User: The target is an acylphosphatase from Pseudoduganella.

Target sequence: MAIRLIIEGTVQGVGFRHALATEATALGLDGWVCNRRDGTVEACLRGPQDQVEALAAWSRHGPPGARVTGLTRTVADDGEIAGNGFHIAATR

Starting nanobody, numbered sequentially along the chain: EVQLVESGGGTVQPGGSLRLSCEVSGTISSIYDGGWDRQAPGKQRELVATITSSGVIVYADSVKGRFAISRDKDKNTVYLEMNNLKPEDTAVYYCDVYELKGGRWTPLGSWGQGTQVTVSS

A model of the two together, with the target as the first chain:
């Protein structure tokens, strides 16, 4: 299962990408996370449905200091995630 | 409009137990996730536990094995059972709810007053 998250709010400059990548790695998910120039955080997640849902649920809260005001989930193509593992990608 | 009412806090000794309740009232016509955050004096608000509409549960590492989140969909209530309480659990606990509409999760209702939990010897 592969999904994309767009995470809105006070989510940049608060360690969100690193925290999300840590959680995703602990859950065994593949994919990536990045800041977007519009102030949001974008992530693509691939893995078992329950693990993907758990990370999405975590992302509603984020690390201490974050304030999530909206989270959009869409279906992602598996081809948007190359290879295994989870990493922080360049700002888009 | 959705309203959240937290209750069940109090003062207990270390090792004690409390059960928090969050009643969700108002017009909820779609799927929602429930959860608890907490904020101790001088600290940032942090996740404690969340339970999704499909039953997936996430706990903060600091509470795993001691806290249990659940919900009663018939009563629109989210519960947090807190066992083996420690002084570091002292905080105001806030219920939060996210509704899914059109592929987007958004917070519902205004944050309540929270419920104070104090663990002191």
């Amino acid at each position: 299962m592969a999904i994309r998250l767009i995470i809105e709010g006070t989510v940049q400059g608060v360690g969100f990408r690193h925290a999300l990548a840590t959680e995703a790695t602990a859950l065994g998910l593949d994919g990536w996370v990045c800041n977007r120039r519009d102030g949001t955080v974008e992530a693509c997640l691939r893995g078992p449905q329950d693990q993907v849902e758990a990370l999405a649920a975590w992302s509603r809260h984020g690390p201490p200091g974050a304030r999530v005001t909206g989270l959009t989930r869409t279906v992602a193509d598996d081809g948007e995630i190359a290879g295994n593992g989870f990493h922080i990608a360049a700002t888009r | 409009e959705v309203q959240l009412v937290e209750s069940g806090g109090g003062t207990v000794q270390p090792g004690g137990s409390l059960r928090l309740s969050c009643e969700v009232s108002g017009t909820i016509s779609s799927i929602y996730d429930g959860g608890w955050d907490r904020q101790a004096p001088g600290k940032q608000r942090e996740l404690v536990a969340t339970i999704t509409s499909s039953g997936v549960i996430v706990y903060a590492d600091s509470v795993k094995g001691r806290f249990a989140i659940s919900r009663d969909k018939d009563k629109n209530t989210v519960y947090l059972e807190m066992n083996n309480l420690k002084p570091e659990d002292t905080a105001v606990y806030y219920c939060d709810v996210y509704e899914l509409k059109g592929g987007r999760w958004t917070p519902l209702g205004s944050w309540g007053q929270g419920t104070q939990v104090t663990v002191s010897s």

All structures and binding effects here are computed predictions, not measurements.

Comment on whether the binder mutations Thr52 to Gln and Tyr98 to Gln favour or disfavour binding.

Model: They strongly disfavour predicted binding. Originally, Thr52 in CDR2 hydrogen-bonds to the target's Glu53, and Tyr98 in CDR3 lies against the target's Arg60 and hydrogen-bonds to its backbone. The mutant has no reliable pose, and neither mutation can be blamed alone.

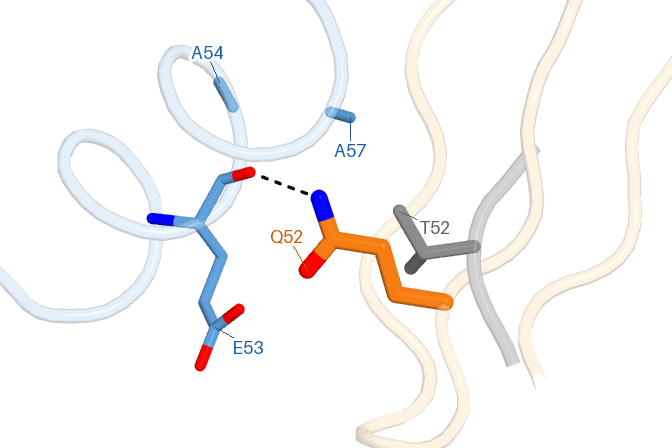
Thr52 to Gln near the target's Glu53, Ala54 and Ala57, with the old side chain gray, the new orange and target residues blue. Only one of the repeated predictions is pictured each time, with dashes for its possible hydrogen bonds; only those that persist from model to model count as bonds in the text.

User: Are Thr50 to Ser and Arg104 to Tyr likely to strengthen binding?

Model: No, they probably weaken it greatly. Thr50 only grazes the target, but Arg104 forms a salt bridge with the target's Glu8, which tyrosine cannot replace. That loss may matter, though no dependable pose emerges to check.

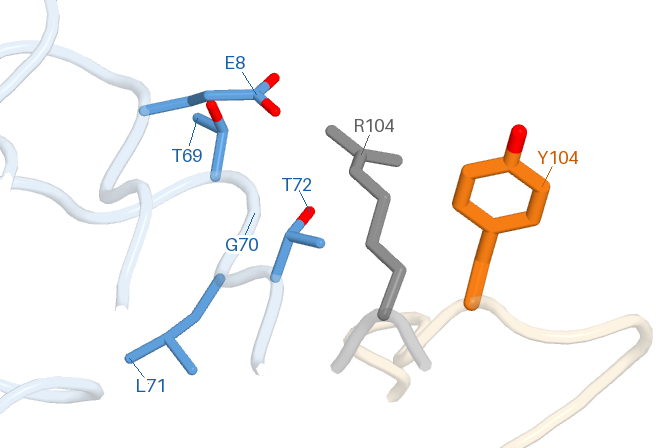
Arg104 to Tyr, laid onto the earlier pose, near the target's Glu8 and Thr69 to Thr72.

User: Suppose Tyr98 to Glu were introduced alone. What would happen?

Model: Binding would probably weaken sharply. An acid might seem suited to the target's Arg60, but it gives up the ring that rests there. With the pose uncertain, the cause stays open.

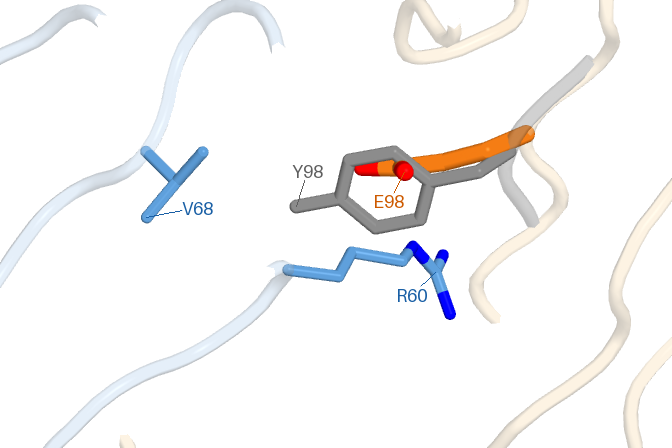
Tyr98 to Glu near the target's Arg60 and Val68.

User: Do Tyr98 to Gln and Pro107 to Ser strengthen or weaken the complex?

Model: They weaken it in the prediction. Gln98 keeps tyrosine's contacts with the target's Arg60 and adds a hydrogen bond, while Ser107 loses proline's packing on the target's Thr69. Contacts gained elsewhere apparently do not compensate, so the starting design stays best.

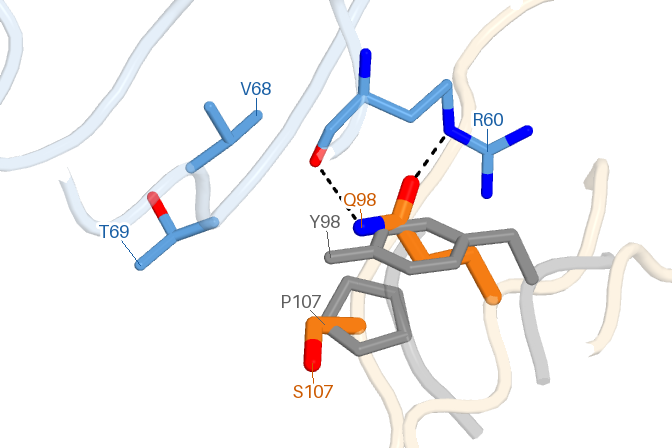
Tyr98 to Gln and Pro107 to Ser near the target's Arg60, Val68 and Thr69.

User: Comment on how Ser54 to Arg affects binding.

Model: It favours predicted binding and gives the best design so far. Serine offers a hydrogen bond to the target's Glu53. Arginine forms salt bridges with both Asp50 and Glu53 and lies against Gln49, so its length and charge appear to suit this acidic stretch of target helix.

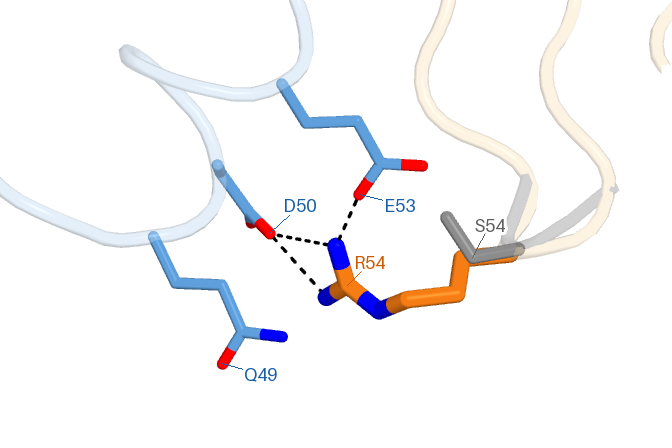
Ser54 to Arg beside the target's Gln49, Asp50 and Glu53.

User: Is adding Ser110 to Arg likely to strengthen binding?

Model: No, it is probably neutral, and it is not kept. Neither side chain at this CDR3 position makes lasting contact with the target.

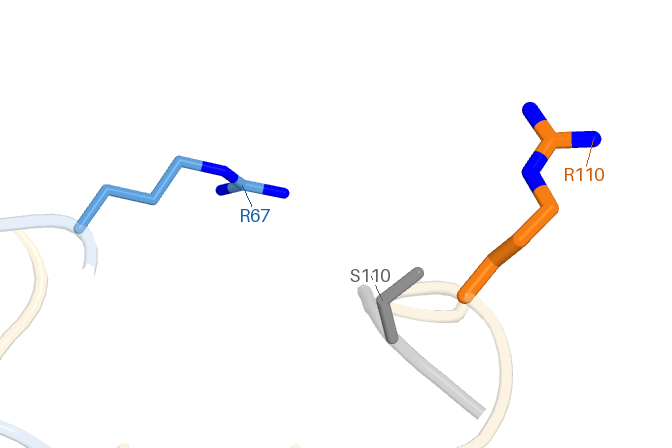
Ser110 to Arg with the target's Arg67.

User: Suppose Val56 to Ile and Gly103 to Glu were introduced. What then?

Model: Binding would likely improve, making this the best design so far. The larger Ile56 keeps valine's packing on the target's Glu53 and Ala54 and also reaches Asp50. Where glycine only brushes the target's strand, Glu103 makes a backbone-to-backbone hydrogen bond with Arg73 and rests on Thr74. Either mutation could be responsible.

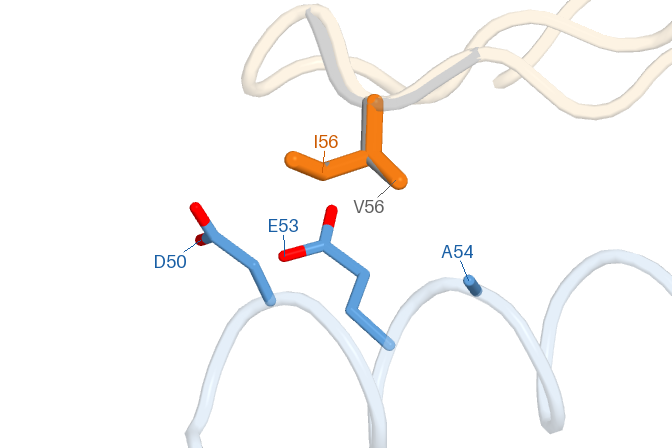
Val56 to Ile beside the target's Asp50, Glu53 and Ala54.

User: Do Asp96 to Glu and Trp105 to Phe strengthen or weaken the complex?

Model: Neither, by prediction, and they are dropped. Glu96 has less contact than aspartate with the target's His61. Phe105 loses tryptophan's packing on the target's Leu71 and Arg73, but still touches Arg60 and keeps the backbone hydrogen bond with Leu71. The large ring seems dispensable.

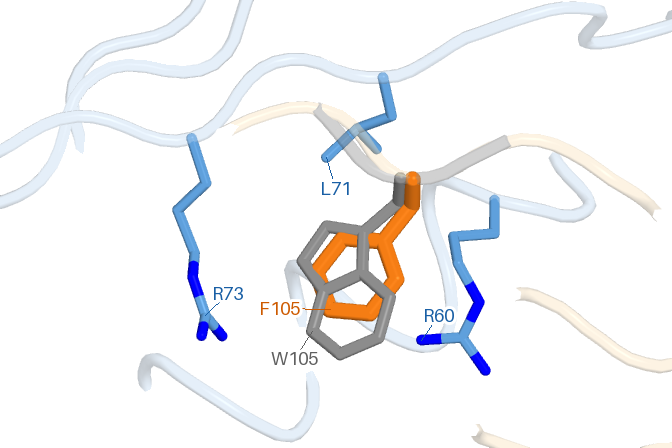
Trp105 to Phe near the target's Arg60, Leu71 and Arg73.

User: Comment on whether Asp33 to Gly and Tyr98 to Ile favour binding.

Model: They are predicted to disfavour it. Glycine removes CDR1's salt bridge with the target's Arg60, and isoleucine touches that arginine but cannot hydrogen-bond to its backbone as tyrosine does. Either polar loss could contribute.

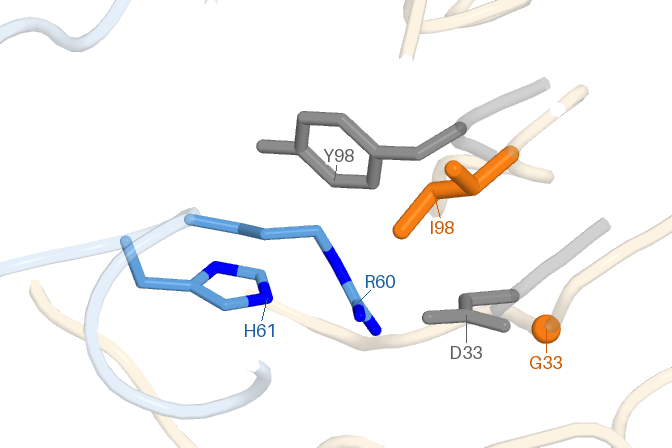
Tyr98 to Ile and Asp33 to Gly near the target's Arg60 and His61.

User: Are Arg54 to Val and Asp96 to Asn likely to strengthen binding?

Model: No, they probably weaken it severely. Short, uncharged valine loses the salt bridges to the target's Asp50 and Glu53, and the binder's Thr52 lets go of Glu53 too. Asn96 only skims the target's His61. The lost CDR2 contacts are a plausible cause, though not isolated.

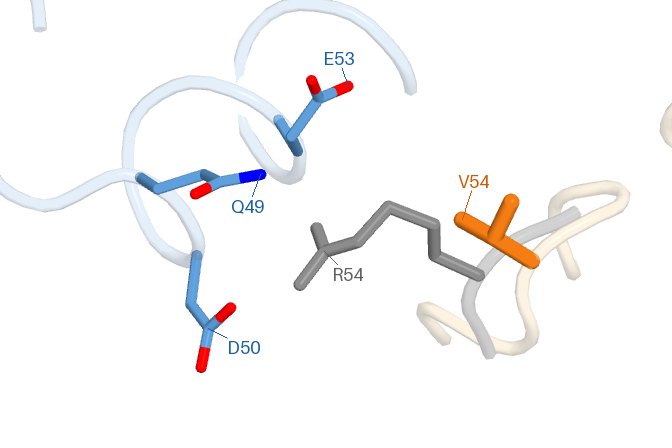
Arg54 to Val near the target's Gln49, Asp50 and Glu53.

User: Suppose the only mutation were Thr52 to Asn. What would happen?

Model: Binding would probably be far weaker. Threonine both packs and hydrogen-bonds at the target's Glu53, whereas asparagine yields no trustworthy pose. Together with the earlier glutamine design, this suggests that threonine's compact shape matters as well as its polarity.

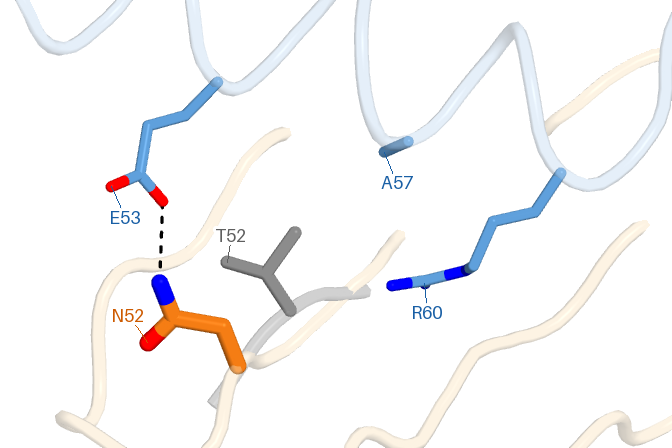
Thr52 to Asn near the target's Glu53, Ala57 and Arg60.

User: Do Thr50 to Ala and Tyr98 to Arg strengthen or weaken the complex?

Model: They are predicted to do neither, and are not kept. Alanine gives up threonine's packing on the target's Ala57 and His61. Arg98 preserves the contacts with the target's Arg60 and adds a hydrogen bond to Val68's backbone. Gains and losses may cancel.

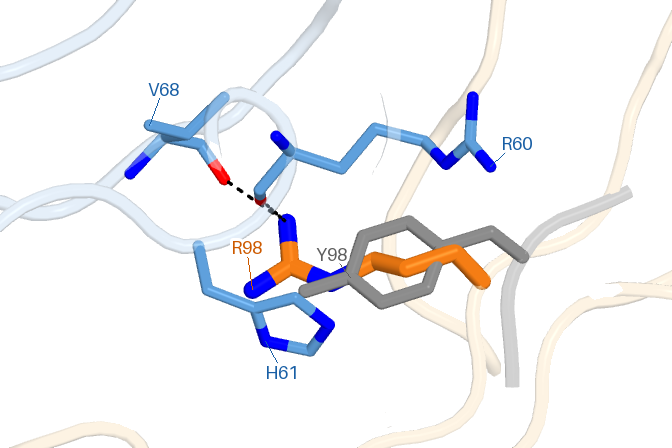
Tyr98 to Arg near the target's Arg60, His61 and Val68.

User: Comment on whether Tyr98 to Ser and Trp105 to Ile favour binding.

Model: They strongly favour predicted binding, giving the best design so far. Ser98 loses the hydrogen bond to the target's Arg60 backbone, and Ile105 loses contact with Arg73 while keeping Arg60 and Leu71. However, the binder's Asp96 gains a salt bridge and a backbone hydrogen bond with Arg60, and its Asp33 now hydrogen-bonds to the target's His61. Smaller side chains may make room for this network.

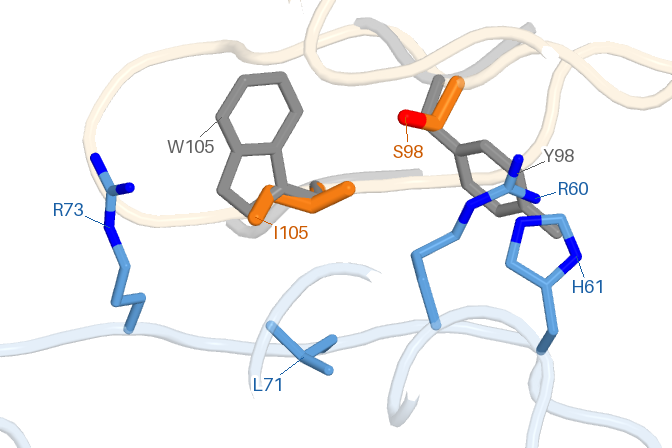
Trp105 to Ile and Tyr98 to Ser near the target's Arg60, His61, Leu71 and Arg73.

User: Are Arg54 to Lys and Asp96 to Ser likely to strengthen binding?

Model: No, they are probably neutral, and are not kept. Lysine retains the salt bridge with the target's Glu53, but loses Asp50 and sits near the like-charged Arg73. Ser96 trades its salt bridge with the target's Arg60 for a hydrogen bond and leaves His61. The remaining polar contacts may suffice.

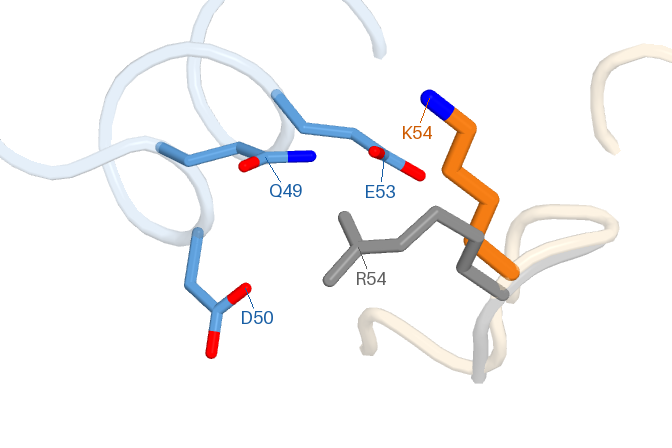
Arg54 to Lys near the target's Gln49, Asp50 and Glu53.

User: Suppose Ser98 to His were introduced. How would binding respond?

Model: It would probably weaken greatly. Histidine still touches the target's Arg60, but the binder's Asp96 loses its bonds to that residue, and Asp33 its hydrogen bond to the target's His61. The ring may crowd out these interactions.

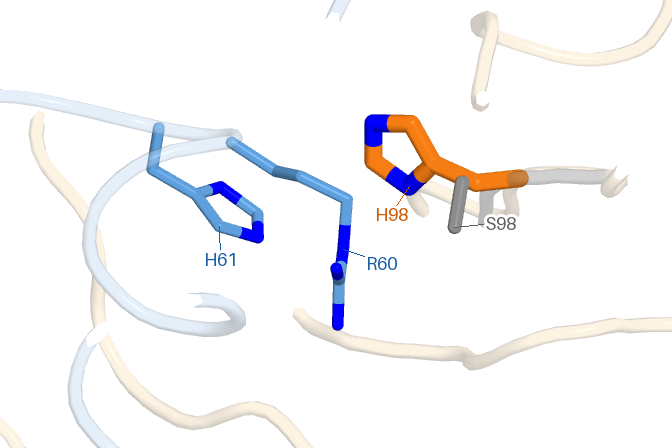
Ser98 to His near the target's Arg60 and His61.

User: Do Val97 to Asp and Glu103 to Tyr strengthen or weaken the complex?

Model: They weaken it greatly in the prediction. Val97 hardly meets the target, so a charge there might disturb the binder itself, while tyrosine replaces the residue paired with the target's Arg73 backbone. No reliable pose is available to distinguish these possibilities.

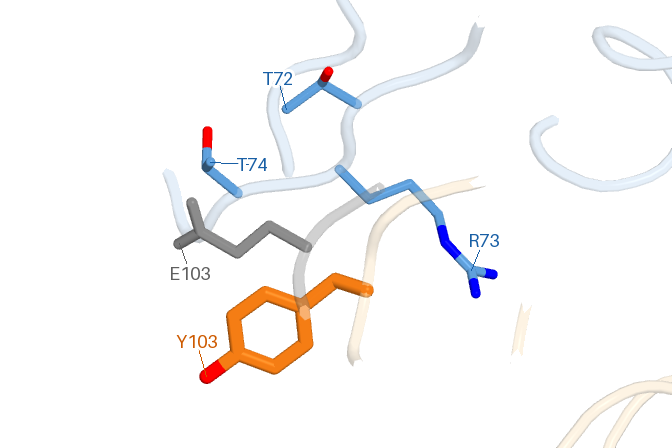
Glu103 to Tyr near the target's Thr72, Arg73 and Thr74.

User: Comment on whether Ser98 to Gln favours or disfavours binding.

Model: It strongly disfavours predicted binding. Glutamine stays against the target's Arg60, but the binder's Asp33 and Asp96 lose the same bonds as with histidine. This supports the inference that the network needs a small residue at 98.

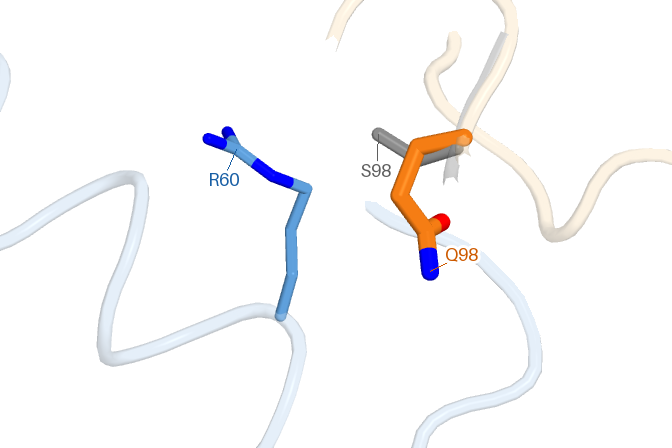
Ser98 to Gln beside the target's Arg60.

User: Is Leu100 to Met likely to strengthen binding?

Model: No, it is probably neutral, and is not kept. Leucine makes no stable target contact, and methionine only grazes the target's Arg73.

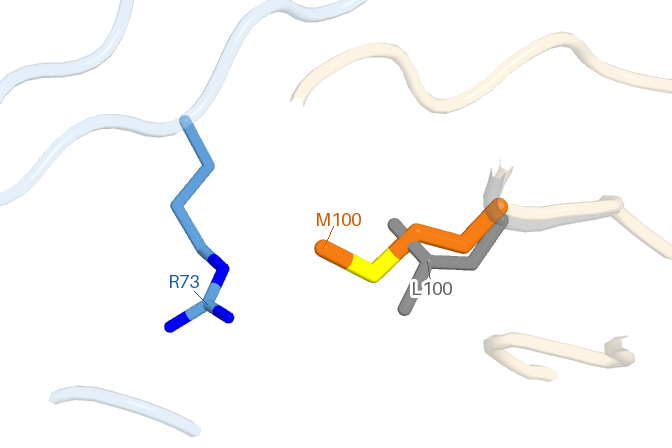
Leu100 to Met near the target's Arg73.

User: Which design is best overall?

Model: The one combining Ser54 to Arg, Val56 to Ile, Tyr98 to Ser, Gly103 to Glu and Trp105 to Ile. It is predicted to bind far better than the starting nanobody, with a confidently modelled interface.

Its sequence: EVQLVESGGGTVQPGGSLRLSCEVSGTISSIYDGGWDRQAPGKQRELVATITSRGIIVYADSVKGRFAISRDKDKNTVYLEMNNLKPEDTAVYYCDVSELKGERITPLGSWGQGTQVTVSS

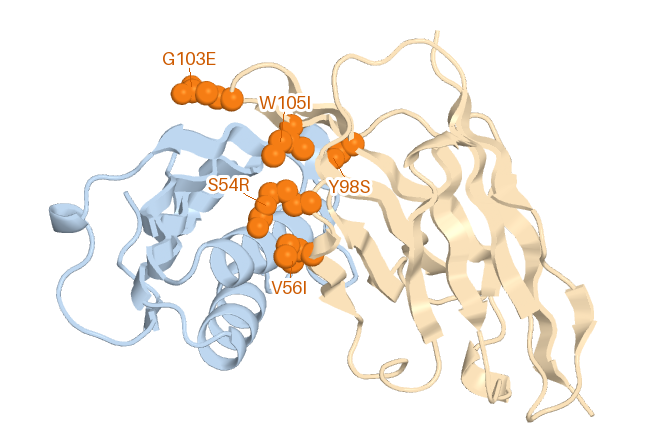
The final complex, with the target pale blue, the binder pale orange and side chains that differ from the start as orange spheres.

User: What does this target want from a binder?

Model: At the target's Asp50 and Glu53, the predictions favour a long, positive side chain at binder position 54, threonine at 52, and nonpolar packing from Ile56 and Val58 along the helix.

At the target's Arg60 and His61, they favour polar partners, the binder's Asp33, Asp37 and Asp96, with a small serine at 98. Serine at 96 is tolerated alongside lysine at 54.

Along the target's strands, the favoured design pairs the backbones of binder residues 103 and 105 with Arg73 and Leu71, with a modest hydrophobic side chain at 105. It also keeps the binder's Arg104 against Glu8 and Pro107 against Thr69, though neither is changed alone.

The predictions argue against amides at binder position 52, and against glutamate, glutamine or histidine at 98. They also caution against losing the charges at 33 and 54 or adding one at 97, although that evidence comes from paired mutations. The changes at 100 and 110 bring no predicted gain.